Interviewer: Here is a strand-rich surface where greasy side chains sit among lysines, an arginine and an aspartate. A binder has to cover the grease without leaving those charges unanswered. The target is a lipoprotein from Scytonemataceae, possibly one domain of it, and the binder is a nanobody. Both are numbered sequentially along the chains shown.

Target sequence: MVSVKKSLCLNYAIALLYLLTSCSVPYQTVRIKDVRKLENINISKASSQGNIHSISIRGTGKLDGTANIGLIVDGKLYKSEKAHNSINFKWDNDWYSNTAVIRYSPIDVKSGELTIDYRFHN

Starting nanobody: QVQLQESGGGLVQPGGSLRLSCAASGSLSSIFLIGWYRQVPGKERELVATILGETDPNFADSARGRFTISRGNAKNTVYLQMNNLKPEDTAVYYCWSIGLSPTGTETWGQGTQVTVSS

The two are predicted to dock like this:
């Protein structure tokens, strides 16, 4: 389940009467369903966003074991992480695609939990 | 698509060694991870080792310290060197890969039998 907080942009002359609102899309959250199993997480920009120039991805959790987490764009591996025991990784990268795939591949995981938070930036 | 063919299985005494080979063909640039699983009859397949790229191996606890995994020149062959083999290592060993496509296609070889018998 992904929790989404909407961000609102106001571009009217009357907007000077309102406090400036952030023109950004909040982080989306995905929890790995079963850390013992391979999972593909397909992510994309919000339809309200224009051209993407970067991506932010955060991984937090705890695993009894090791997993590989790959960041894939247009069928190519862009970045990977070996997730082991206490998980707290951050990816902030130039990114020009509207989509990405996060591939969770457990190697020898007995239990745990892992949450992925992502955000495309225009 | 990727196709995988194993070889090198056989019968060996405890303490012995075997080297398994996996020949990969097809769209090799589409591979994320490649490696080896094994299956004892009546149990689920279990991971033995994987390699990311040419130099980033990972091992299950049961294999760590005794097995090594490597890729050959041109990246089309993956080797599992198994040393100090034990009866518990008896299983069908499968070459396995997972790709980079959005759906994450897994590919399995046909398997090669390893038997460690006193």
């Amino acid at each position: 389940m992904v929790s989404v907080k909407k961000s609102l942009c106001l571009n009217y002359a009357i907007a000077l009467l309102y406090l400036l609102t952030s023109c950004s899309v909040p982080y989306q959250t995905v929890r790995i369903k079963d850390v013992r199993k391979l999972e593909n997480i397909n992510i994309s920009k919000a339809s309200s966003q224009g051209n993407i120039h970067s991506i932010s991805i955060r991984g937090t959790g705890k695993l009894d074991g090791t997993a590989n987490i790959g960041l894939i764009v247009d069928g190519k591996l862009y970045k990977s992480e070996k997730a082991h025991n206490s998980i707290n990784f951050k990816w902030d990268n130039d990114w020009y695609s509207n989509t990405a795939v996060i591939r969770y591949s457990p190697i020898d995981v007995k239990s745990g939990e892992l949450t992925i938070d992502y955000r495309f930036h225009n | 698509q990727v196709q995988l063919q194993e070889s090198g299985g056989g019968l060996v005494q405890p303490g012995g060694s075997l080297r398994l080979s996996c020949a990969a063909s097809g769209s090799l640039s589409s591979i994320f991870l490649i490696g080896w699983y094994r299956q004892v009859p009546g149990k689920e397949r279990e991971l033995v080792a994987t390699i990311l790229g040419e130099t980033d191996p990972n091992f299950a606890d049961s294999a760590r310290g005794r097995f090594t995994i490597s890729r050959g020149n041109a990246k089309n062959t993956v080797y599992l060197q198994m040393n100090n083999l034990k009866p518990e290592d008896t299983a069908v060993y499968y070459c396995w890969s997972i790709g980079l496509s959005p759906t994450g296609t897994e590919t399995w070889g046909q398997g090669t039998q390893v038997t460690v018998s006193s």

How does the starting design meet that problem?

Designer: In the model, CDR1 places F32 against the target's G70, L77 and R103, and L33 against N68. In CDR2, D56 forms a salt bridge with K82. CDR3 lays L100 over I72, G75, K76 and L77, while its backbone hydrogen-bonds to R103 and N40. All of this, structures and outcomes alike, is computed; nothing here has been measured. Each step is compared with the parent sequence, meaning the best design so far.

Interviewer: The first step combines N58F and G99S. Does the variant outperform the parent sequence?

Designer: N58 hydrogen-bonds to the target's K82 and packs against I107; G99 gives R103 a backbone hydrogen bond. The variant is predicted to outperform, by a plain margin, and becomes the parent sequence. F58 now lies against T66 and I107, and S99 keeps the backbone bond. The aromatic ring probably suits I107 better than a small amide does, though the two mutations aren't separated.

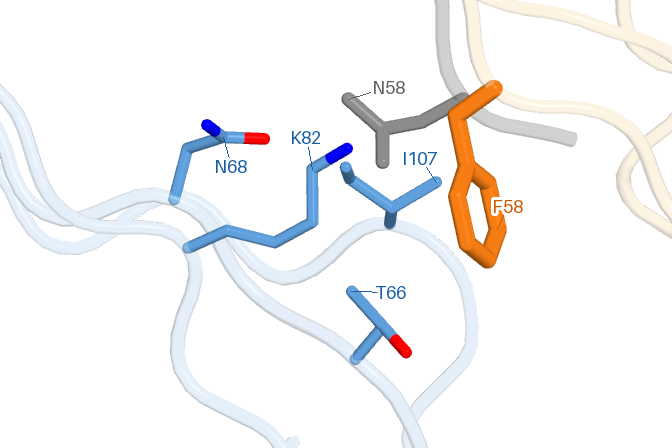
N58F near the target's T66, N68, K82 and I107, with the old side chain in gray, the new one in orange and the target's residues in blue. Throughout, dashed lines are the polar contacts of just the one model drawn; the text counts only contacts that most of the models share.

Interviewer: Next, F32I with E106D. What is the net effect on binding?

Designer: In the parent sequence F32 covers the target's N68, G70, L77, R103 and S105, and E106 grazes L38. The prediction is a large net loss, so the parent sequence stays. The model finds no reliable placement for either new residue. Isoleucine is greasy but has no aromatic ring, which may matter beside R103; E106D could also contribute.

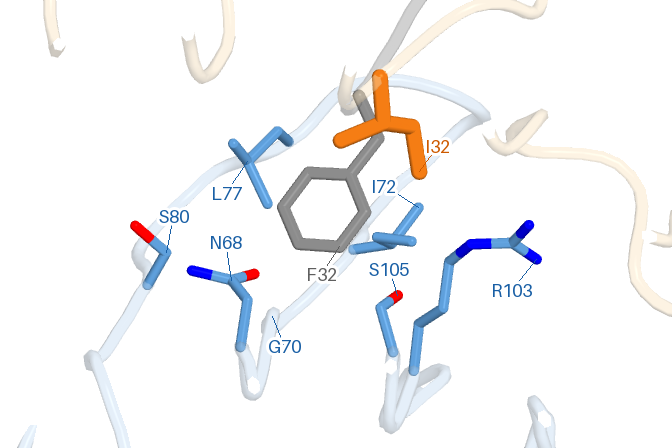
F32I near the target's N68, G70, I72, L77, S80, R103 and S105.

Interviewer: Should P57W and F58Y go into the affinity-maturation round together?

Designer: P57 only grazes the target's K82, while F58 rests on T66 and I107. No; the pair is predicted to undermine binding, plainly though not drastically, and the parent sequence is kept. W57 finds no lasting contact. Y58 touches K82 and I107 but leaves T66, and F32 loses G70. A large, greasy tryptophan with nothing to cover is a plausible cost, but F58Y isn't tested alone.

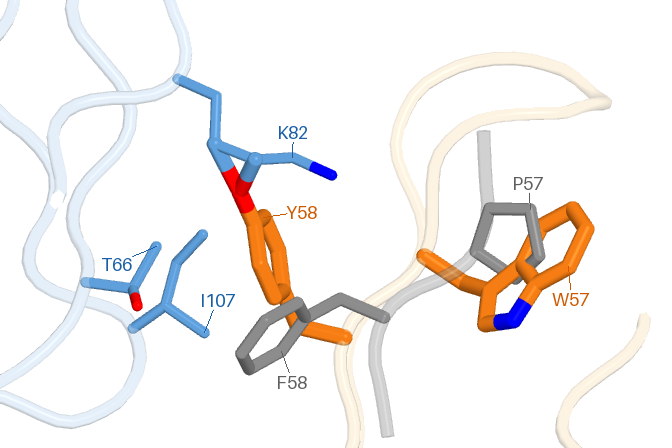
P57W and F58Y near the target's T66, K82 and I107.

Interviewer: If we introduce L28I and F58N, should we expect the binder to improve?

Designer: L28 has no consistent target contact; F58 packs against the target's T66 and I107. No, the model expects a plain decline, and the parent sequence carries on. I28 still makes no lasting contact, and N58 reaches only T66. L33 trades N68 for I107, while F32 loses G70 and I98 loses S105. Asparagine is smaller and more polar than phenylalanine, so it likely covers I107 less well.

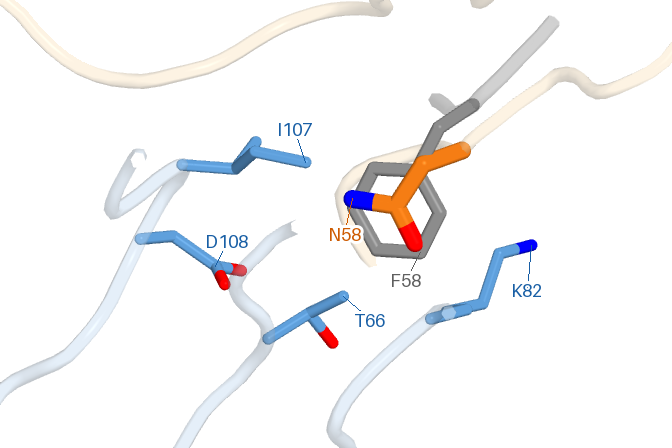
F58N near the target's T66, K82, I107 and D108.

Interviewer: Does L52A with T105S give better affinity than the parent sequence has?

Designer: L52 lightly touches the target's N68, L77 and S80, and T105 brushes L38. No, the predicted affinity is far poorer, and the parent sequence is unchanged. Neither replacement can be placed with confidence. Both mutations remove bulk, and alanine in particular probably leaves grease uncovered near L77. The contacts were slight to begin with, so they don't fully explain so large a drop.

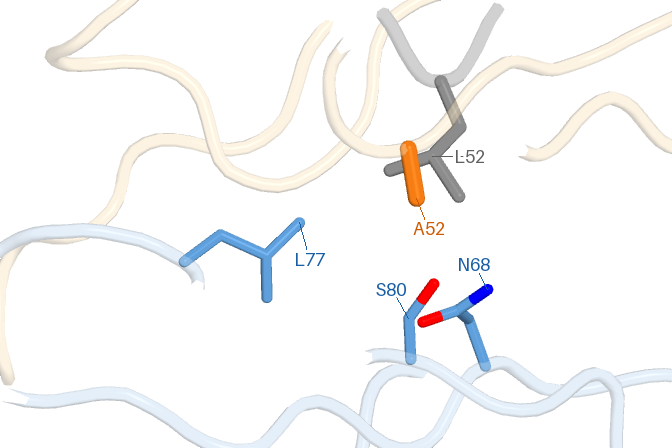
L52A near the target's N68, L77 and S80.

Interviewer: Do F32L and L33G, taken together, favour binding or disfavour it?

Designer: F32 spans the target's N68, G70, L77, R103 and S105, and its neighbour L33 also packs against N68. The pair is predicted to disfavour binding strongly, so the parent sequence remains. The model can't settle where L32 or G33 sits. Leucine lacks the aromatic ring and glycine has no side chain to offer, so CDR1 probably covers less of the target.

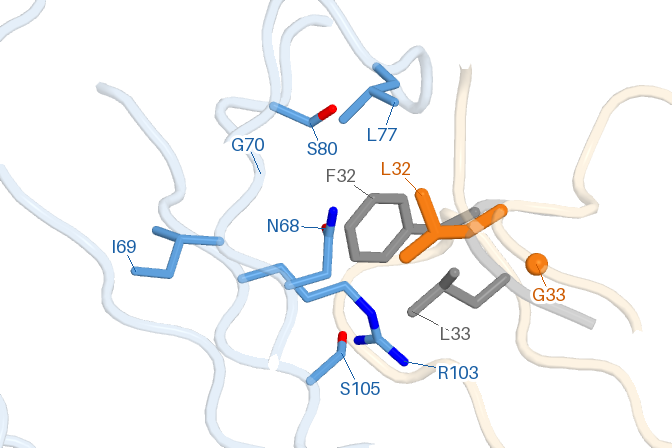
F32L and L33G near the target's N68, I69, G70, L77, S80, R103 and S105.

Interviewer: Now L52I and L100T. Does that variant outperform the parent sequence?

Designer: L52 makes light contact with the target's N68, L77 and S80; L100 packs against I72 and L77. No, it is predicted to underperform by a wide margin, and the parent sequence holds. Neither new residue gets a dependable position. Threonine is smaller and more polar than leucine, a likely mismatch for I72 and L77, though L52I may share the blame.

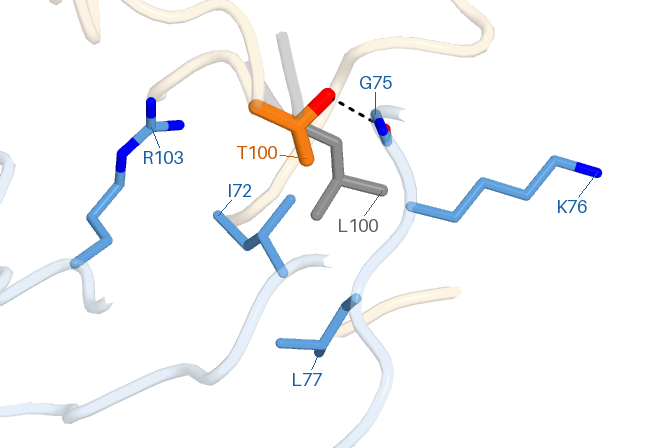
L100T near the target's I72, G75, K76, L77 and R103.

Interviewer: F58Y comes up again, this time with I98V. What is the net effect?

Designer: F58 packs against the target's T66 and I107; I98 packs against L38 and S105. The prediction is a large net gain in binding, and this variant becomes the parent sequence. Y58 keeps both contacts and adds a hydrogen bond to T66. V98 stays on L38 and exchanges S105 for R103. Tyrosine's hydroxyl plausibly helps by adding polarity to an aromatic ring, but I98V may matter just as much.

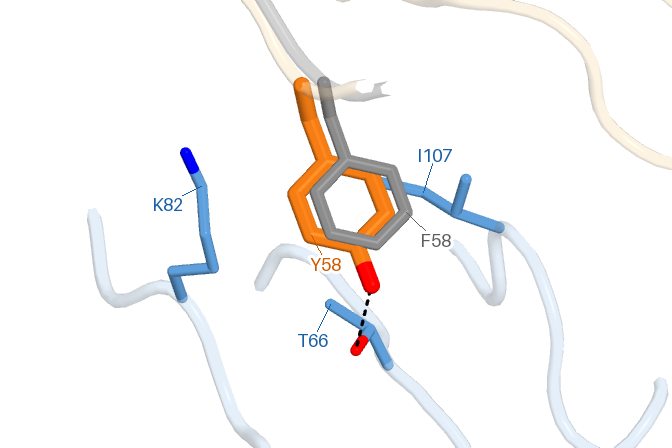
F58Y near the target's T66, K82 and I107.

Interviewer: Should L33N and G53S go into the affinity-maturation round?

Designer: L33 packs against the target's N68, and G53 has no lasting contact. Optional; predicted binding seems unaffected, so the parent sequence isn't replaced. N33 hydrogen-bonds to N68 instead of packing on it, and S53 still touches nothing consistently. L52 gains N68 while V98 loses R103. A polar amide can pair with N68, which may offset the lost greasy contact.

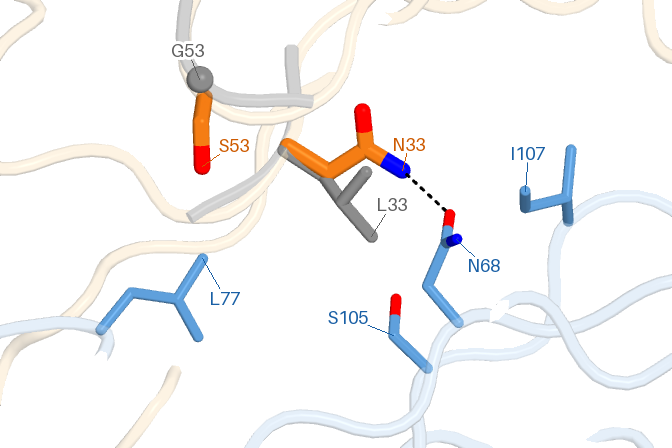
L33N and G53S near the target's N68, L77, S105 and I107.

Interviewer: If we introduce L52F and Y58F, should the binder improve?

Designer: L52 grazes the target's N68, L77 and S80. Y58 hydrogen-bonds to T66 and packs against both T66 and I107. No, expect a steep decline, according to the prediction; the parent sequence stands. F52 only skims N68, F58 keeps T66 alone, and F32 loses R103. Phenylalanine lacks the hydroxyl that tyrosine has, which fits the lost hydrogen bond, though the bulkier F52 may contribute.

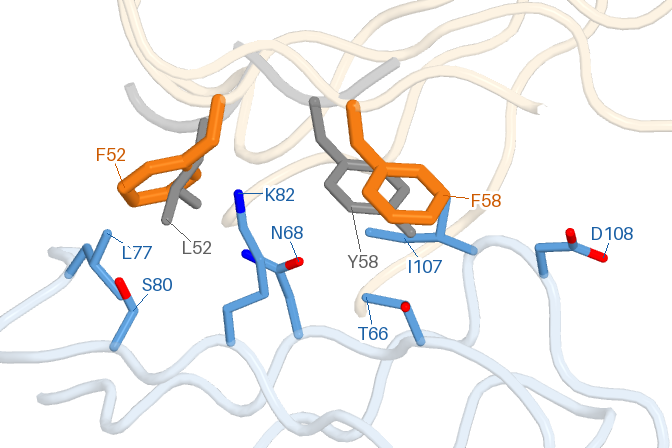
L52F and Y58F near the target's T66, N68, L77, S80, K82, I107 and D108.

Interviewer: Does L100T with S101W give better affinity?

Designer: L100 packs against the target's I72 and L77 and gives R103 a backbone hydrogen bond; S101 gives R103 another. No, much poorer affinity is predicted, and the parent sequence is retained. The model offers no trustworthy position for T100 or W101. Threonine again brings polarity to a greasy patch, and tryptophan is far larger than serine; either could be responsible.

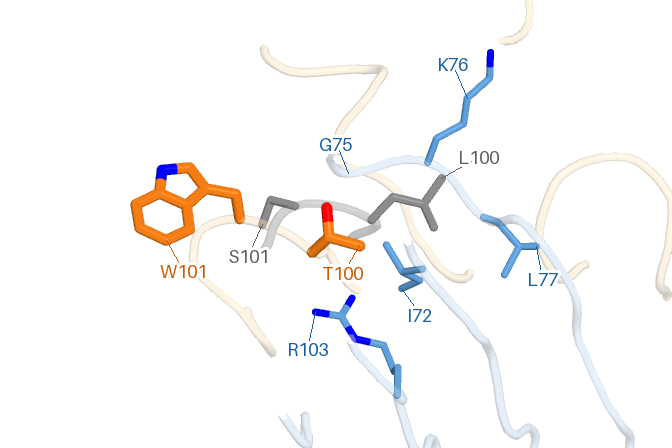
L100T and S101W near the target's I72, G75, K76, L77 and R103.

Interviewer: Do S99V and T103A favour binding or disfavour it?

Designer: S99 makes a backbone hydrogen bond to the target's R103, and the binder's T103 makes one to N40. The pair is predicted to disfavour binding heavily, leaving the parent sequence in place. Yet V99 and A103 both keep those backbone bonds. The losses are nearby: V98 and P102 let go of R103, and G104 lets go of N40. Why the neighbours shift isn't clear from the contacts.

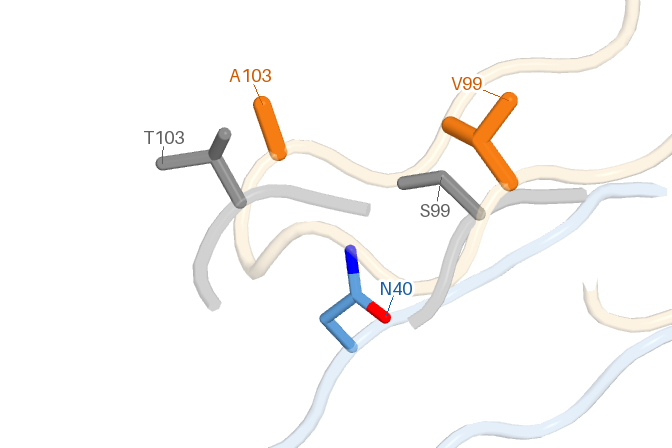
S99V and T103A near the target's N40.

Interviewer: S99Q and L100Q put two glutamines side by side. Does this variant outperform?

Designer: S99 and L100 both offer the target's R103 backbone hydrogen bonds, and L100 also covers I72 and L77. No, the prediction has it underperforming badly, so the parent sequence continues. Neither glutamine has a settled position. A polar amide is probably a poor substitute for leucine against I72 and L77, although S99Q can't be excluded as a cause.

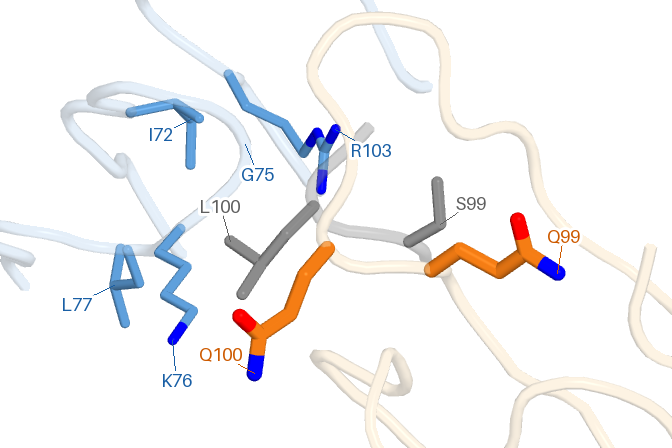
S99Q and L100Q near the target's I72, G75, K76, L77 and R103.

Interviewer: What is the net effect of F32V with V98D?

Designer: F32 packs against the target's N68, G70, L77 and R103, and V98 against L38 and R103. A large net loss is predicted, and the parent sequence survives. D98 does gain a salt bridge to R103 and a hydrogen bond to S105, but V32 has no lasting contact. L100 also loses I72 and its backbone bond to R103. The added charge pairing apparently doesn't make up for the missing ring and greasy contacts.

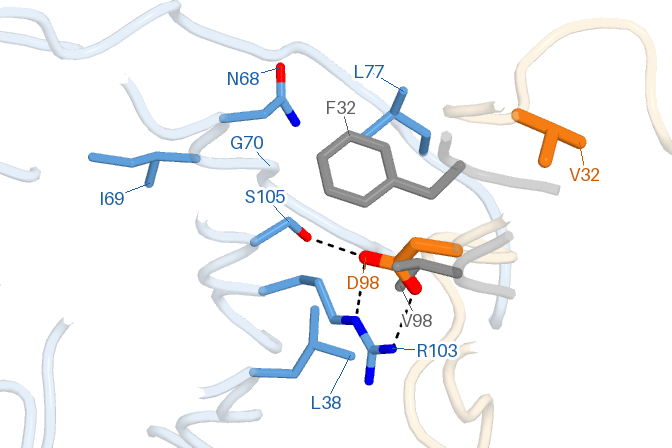
F32V and V98D near the target's L38, N68, I69, G70, L77, R103 and S105.

Interviewer: Should P102I and G104N enter the affinity-maturation round?

Designer: P102 makes a backbone hydrogen bond to the target's R103, and G104 makes one to N40. No; together they are predicted to undermine binding severely, and the parent sequence stays. I102's backbone bonds to N40 instead, and its side chain packs against V101. N104 holds nothing steadily, and the binder's T103 loses N40. L100 gains G75 and K76, but that seems not to compensate. Side-chain bulk where glycine had none may disturb this stretch.

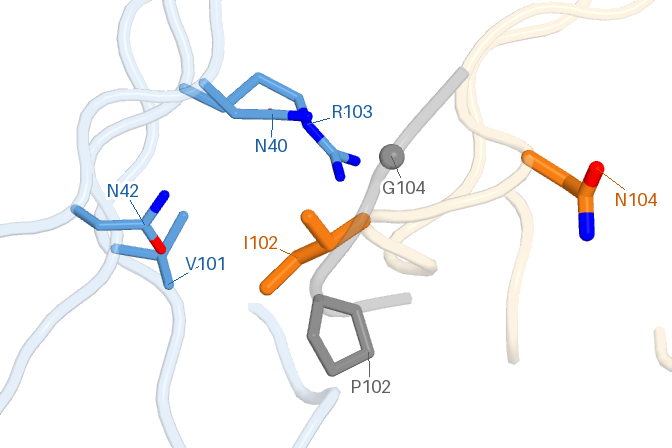
P102I and G104N near the target's N40, N42, V101 and R103.

Interviewer: If we introduce V98W and G104W, should we expect improvement?

Designer: V98 packs against the target's L38 and R103, while G104 gives N40 a backbone hydrogen bond. No, a severe decline is expected from the model, so the parent sequence is kept. Neither tryptophan has a believable position. Two much larger side chains in one loop are probably hard to accommodate, but the step can't say which one matters more.

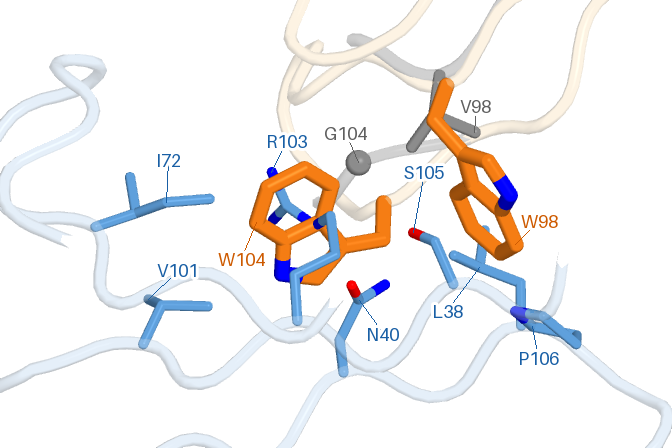
V98W and G104W laid onto the earlier design's pose, near the target's L38, N40, I72, V101, R103, S105 and P106.

Interviewer: Does L33Q with G104D give better affinity than the parent sequence has?

Designer: L33 packs against the target's N68; G104 makes a backbone hydrogen bond to N40. No, the predicted affinity is far poorer, and the parent sequence is unaltered. Q33 looks busy: it stays against N68 and hydrogen-bonds to N68 and S105. But D104 has no lasting contact, D56 loses its salt bridge to K82, and P102 loses R103. Losing that charge pairing is a likely part of the cost.

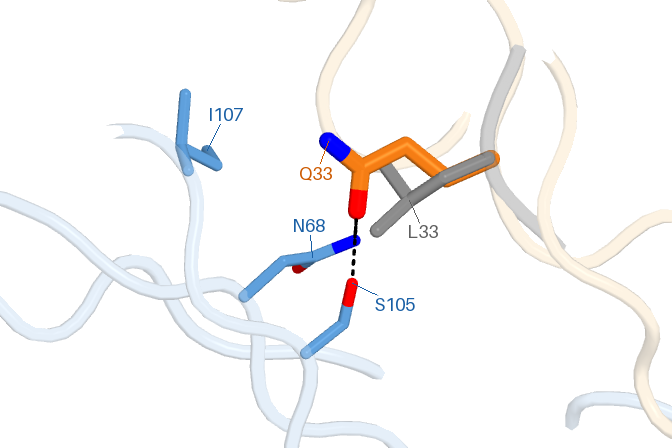
L33Q near the target's N68, S105 and I107.

Interviewer: Do V98T and S99D favour binding or disfavour it?

Designer: V98 packs against the target's L38 and R103, and S99 gives R103 a backbone hydrogen bond. They are predicted to disfavour it strongly, and the parent sequence remains. D99 keeps the backbone bond, but T98 only brushes L38. F32 loses G70 and R103, and L33 loses N68. Threonine is more polar than valine, so it probably suits L38 less; S99D's share is unknown.

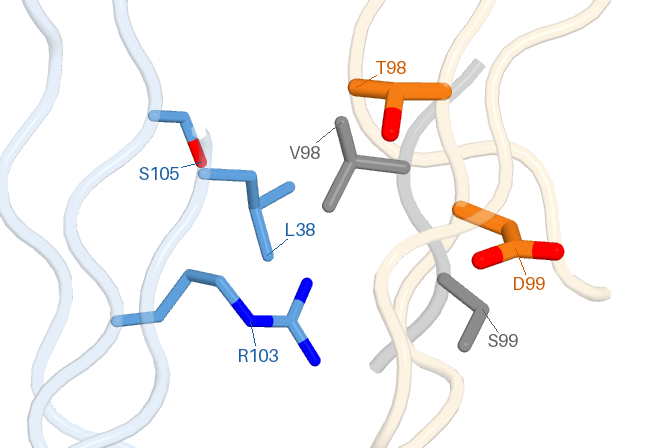
V98T and S99D near the target's L38, R103 and S105.

Interviewer: And F32Q with S101T: does it outperform the parent sequence?

Designer: F32 packs against the target's N68, G70, L77 and R103; S101 makes a backbone hydrogen bond to R103. No, it is predicted to underperform by a large margin, so the parent sequence isn't displaced. Q32 hydrogen-bonds to N68 and R103, and T101 keeps its backbone bond. V98 and L100 both lose contacts to R103. Polar bonds from glutamine seem unable to replace the greasy cover of the phenylalanine ring.

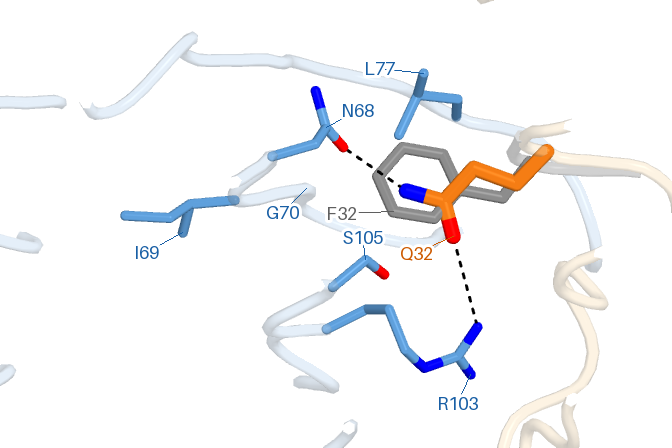
F32Q near the target's N68, I69, G70, L77, R103 and S105.

Interviewer: Which design is the overall best, then?

Designer: The one carrying N58Y, I98V and G99S relative to the start. It is predicted to bind far better than the starting nanobody, with moderate confidence in the modelled interface.

Final design: QVQLQESGGGLVQPGGSLRLSCAASGSLSSIFLIGWYRQVPGKERELVATILGETDPYFADSARGRFTISRGNAKNTVYLQMNNLKPEDTAVYYCWSVSLSPTGTETWGQGTQVTVSS

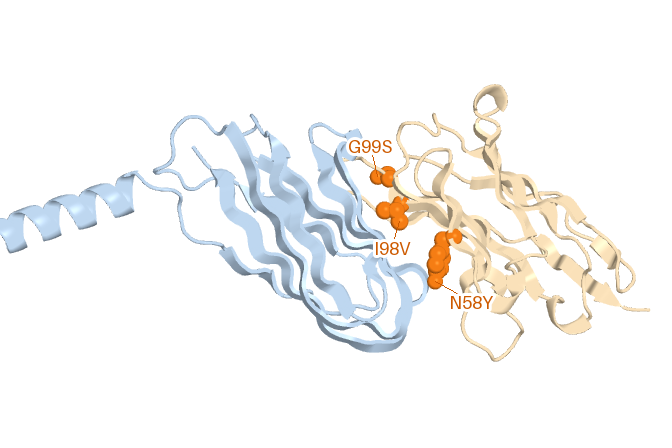
The whole final complex, with the target in pale blue, the binder in pale orange and the side chains that differ from the start as orange spheres.

Interviewer: What does this target want from a binder?

Designer: The predictions favor an aromatic phenylalanine at position 32, over the target's N68, G70, L77 and R103. Isoleucine, leucine, valine and glutamine all come with large predicted losses there, though each has a partner mutation. Position 58 seems to want an aromatic ring that can also hydrogen-bond: tyrosine sits in the best design, touching T66 and I107. Its partner matters, since F58Y alongside P57W fares worse.

At position 100, keep a greasy leucine for I72 and L77; threonine and glutamine both accompany steep declines. At 98, a modest greasy valine suits L38 and R103, while aspartate, threonine and tryptophan appear in poor variants. Position 52 also seems to prefer leucine, despite its light contacts. Position 33 is more tolerant, with asparagine about equal to leucine in its pairing.

Keep D56 opposite K82, and protect the CDR3 backbone bonds to R103 and N40. Changes at 99 and 101 through 104 deserve caution: some keep their own backbone bond while neighbouring contacts fail, and G104 has no successful replacement here. Above all, avoid trading greasy cover for polar contacts at 32 and 98. Because the mutations come in pairs, these remain predicted preferences, not isolated effects.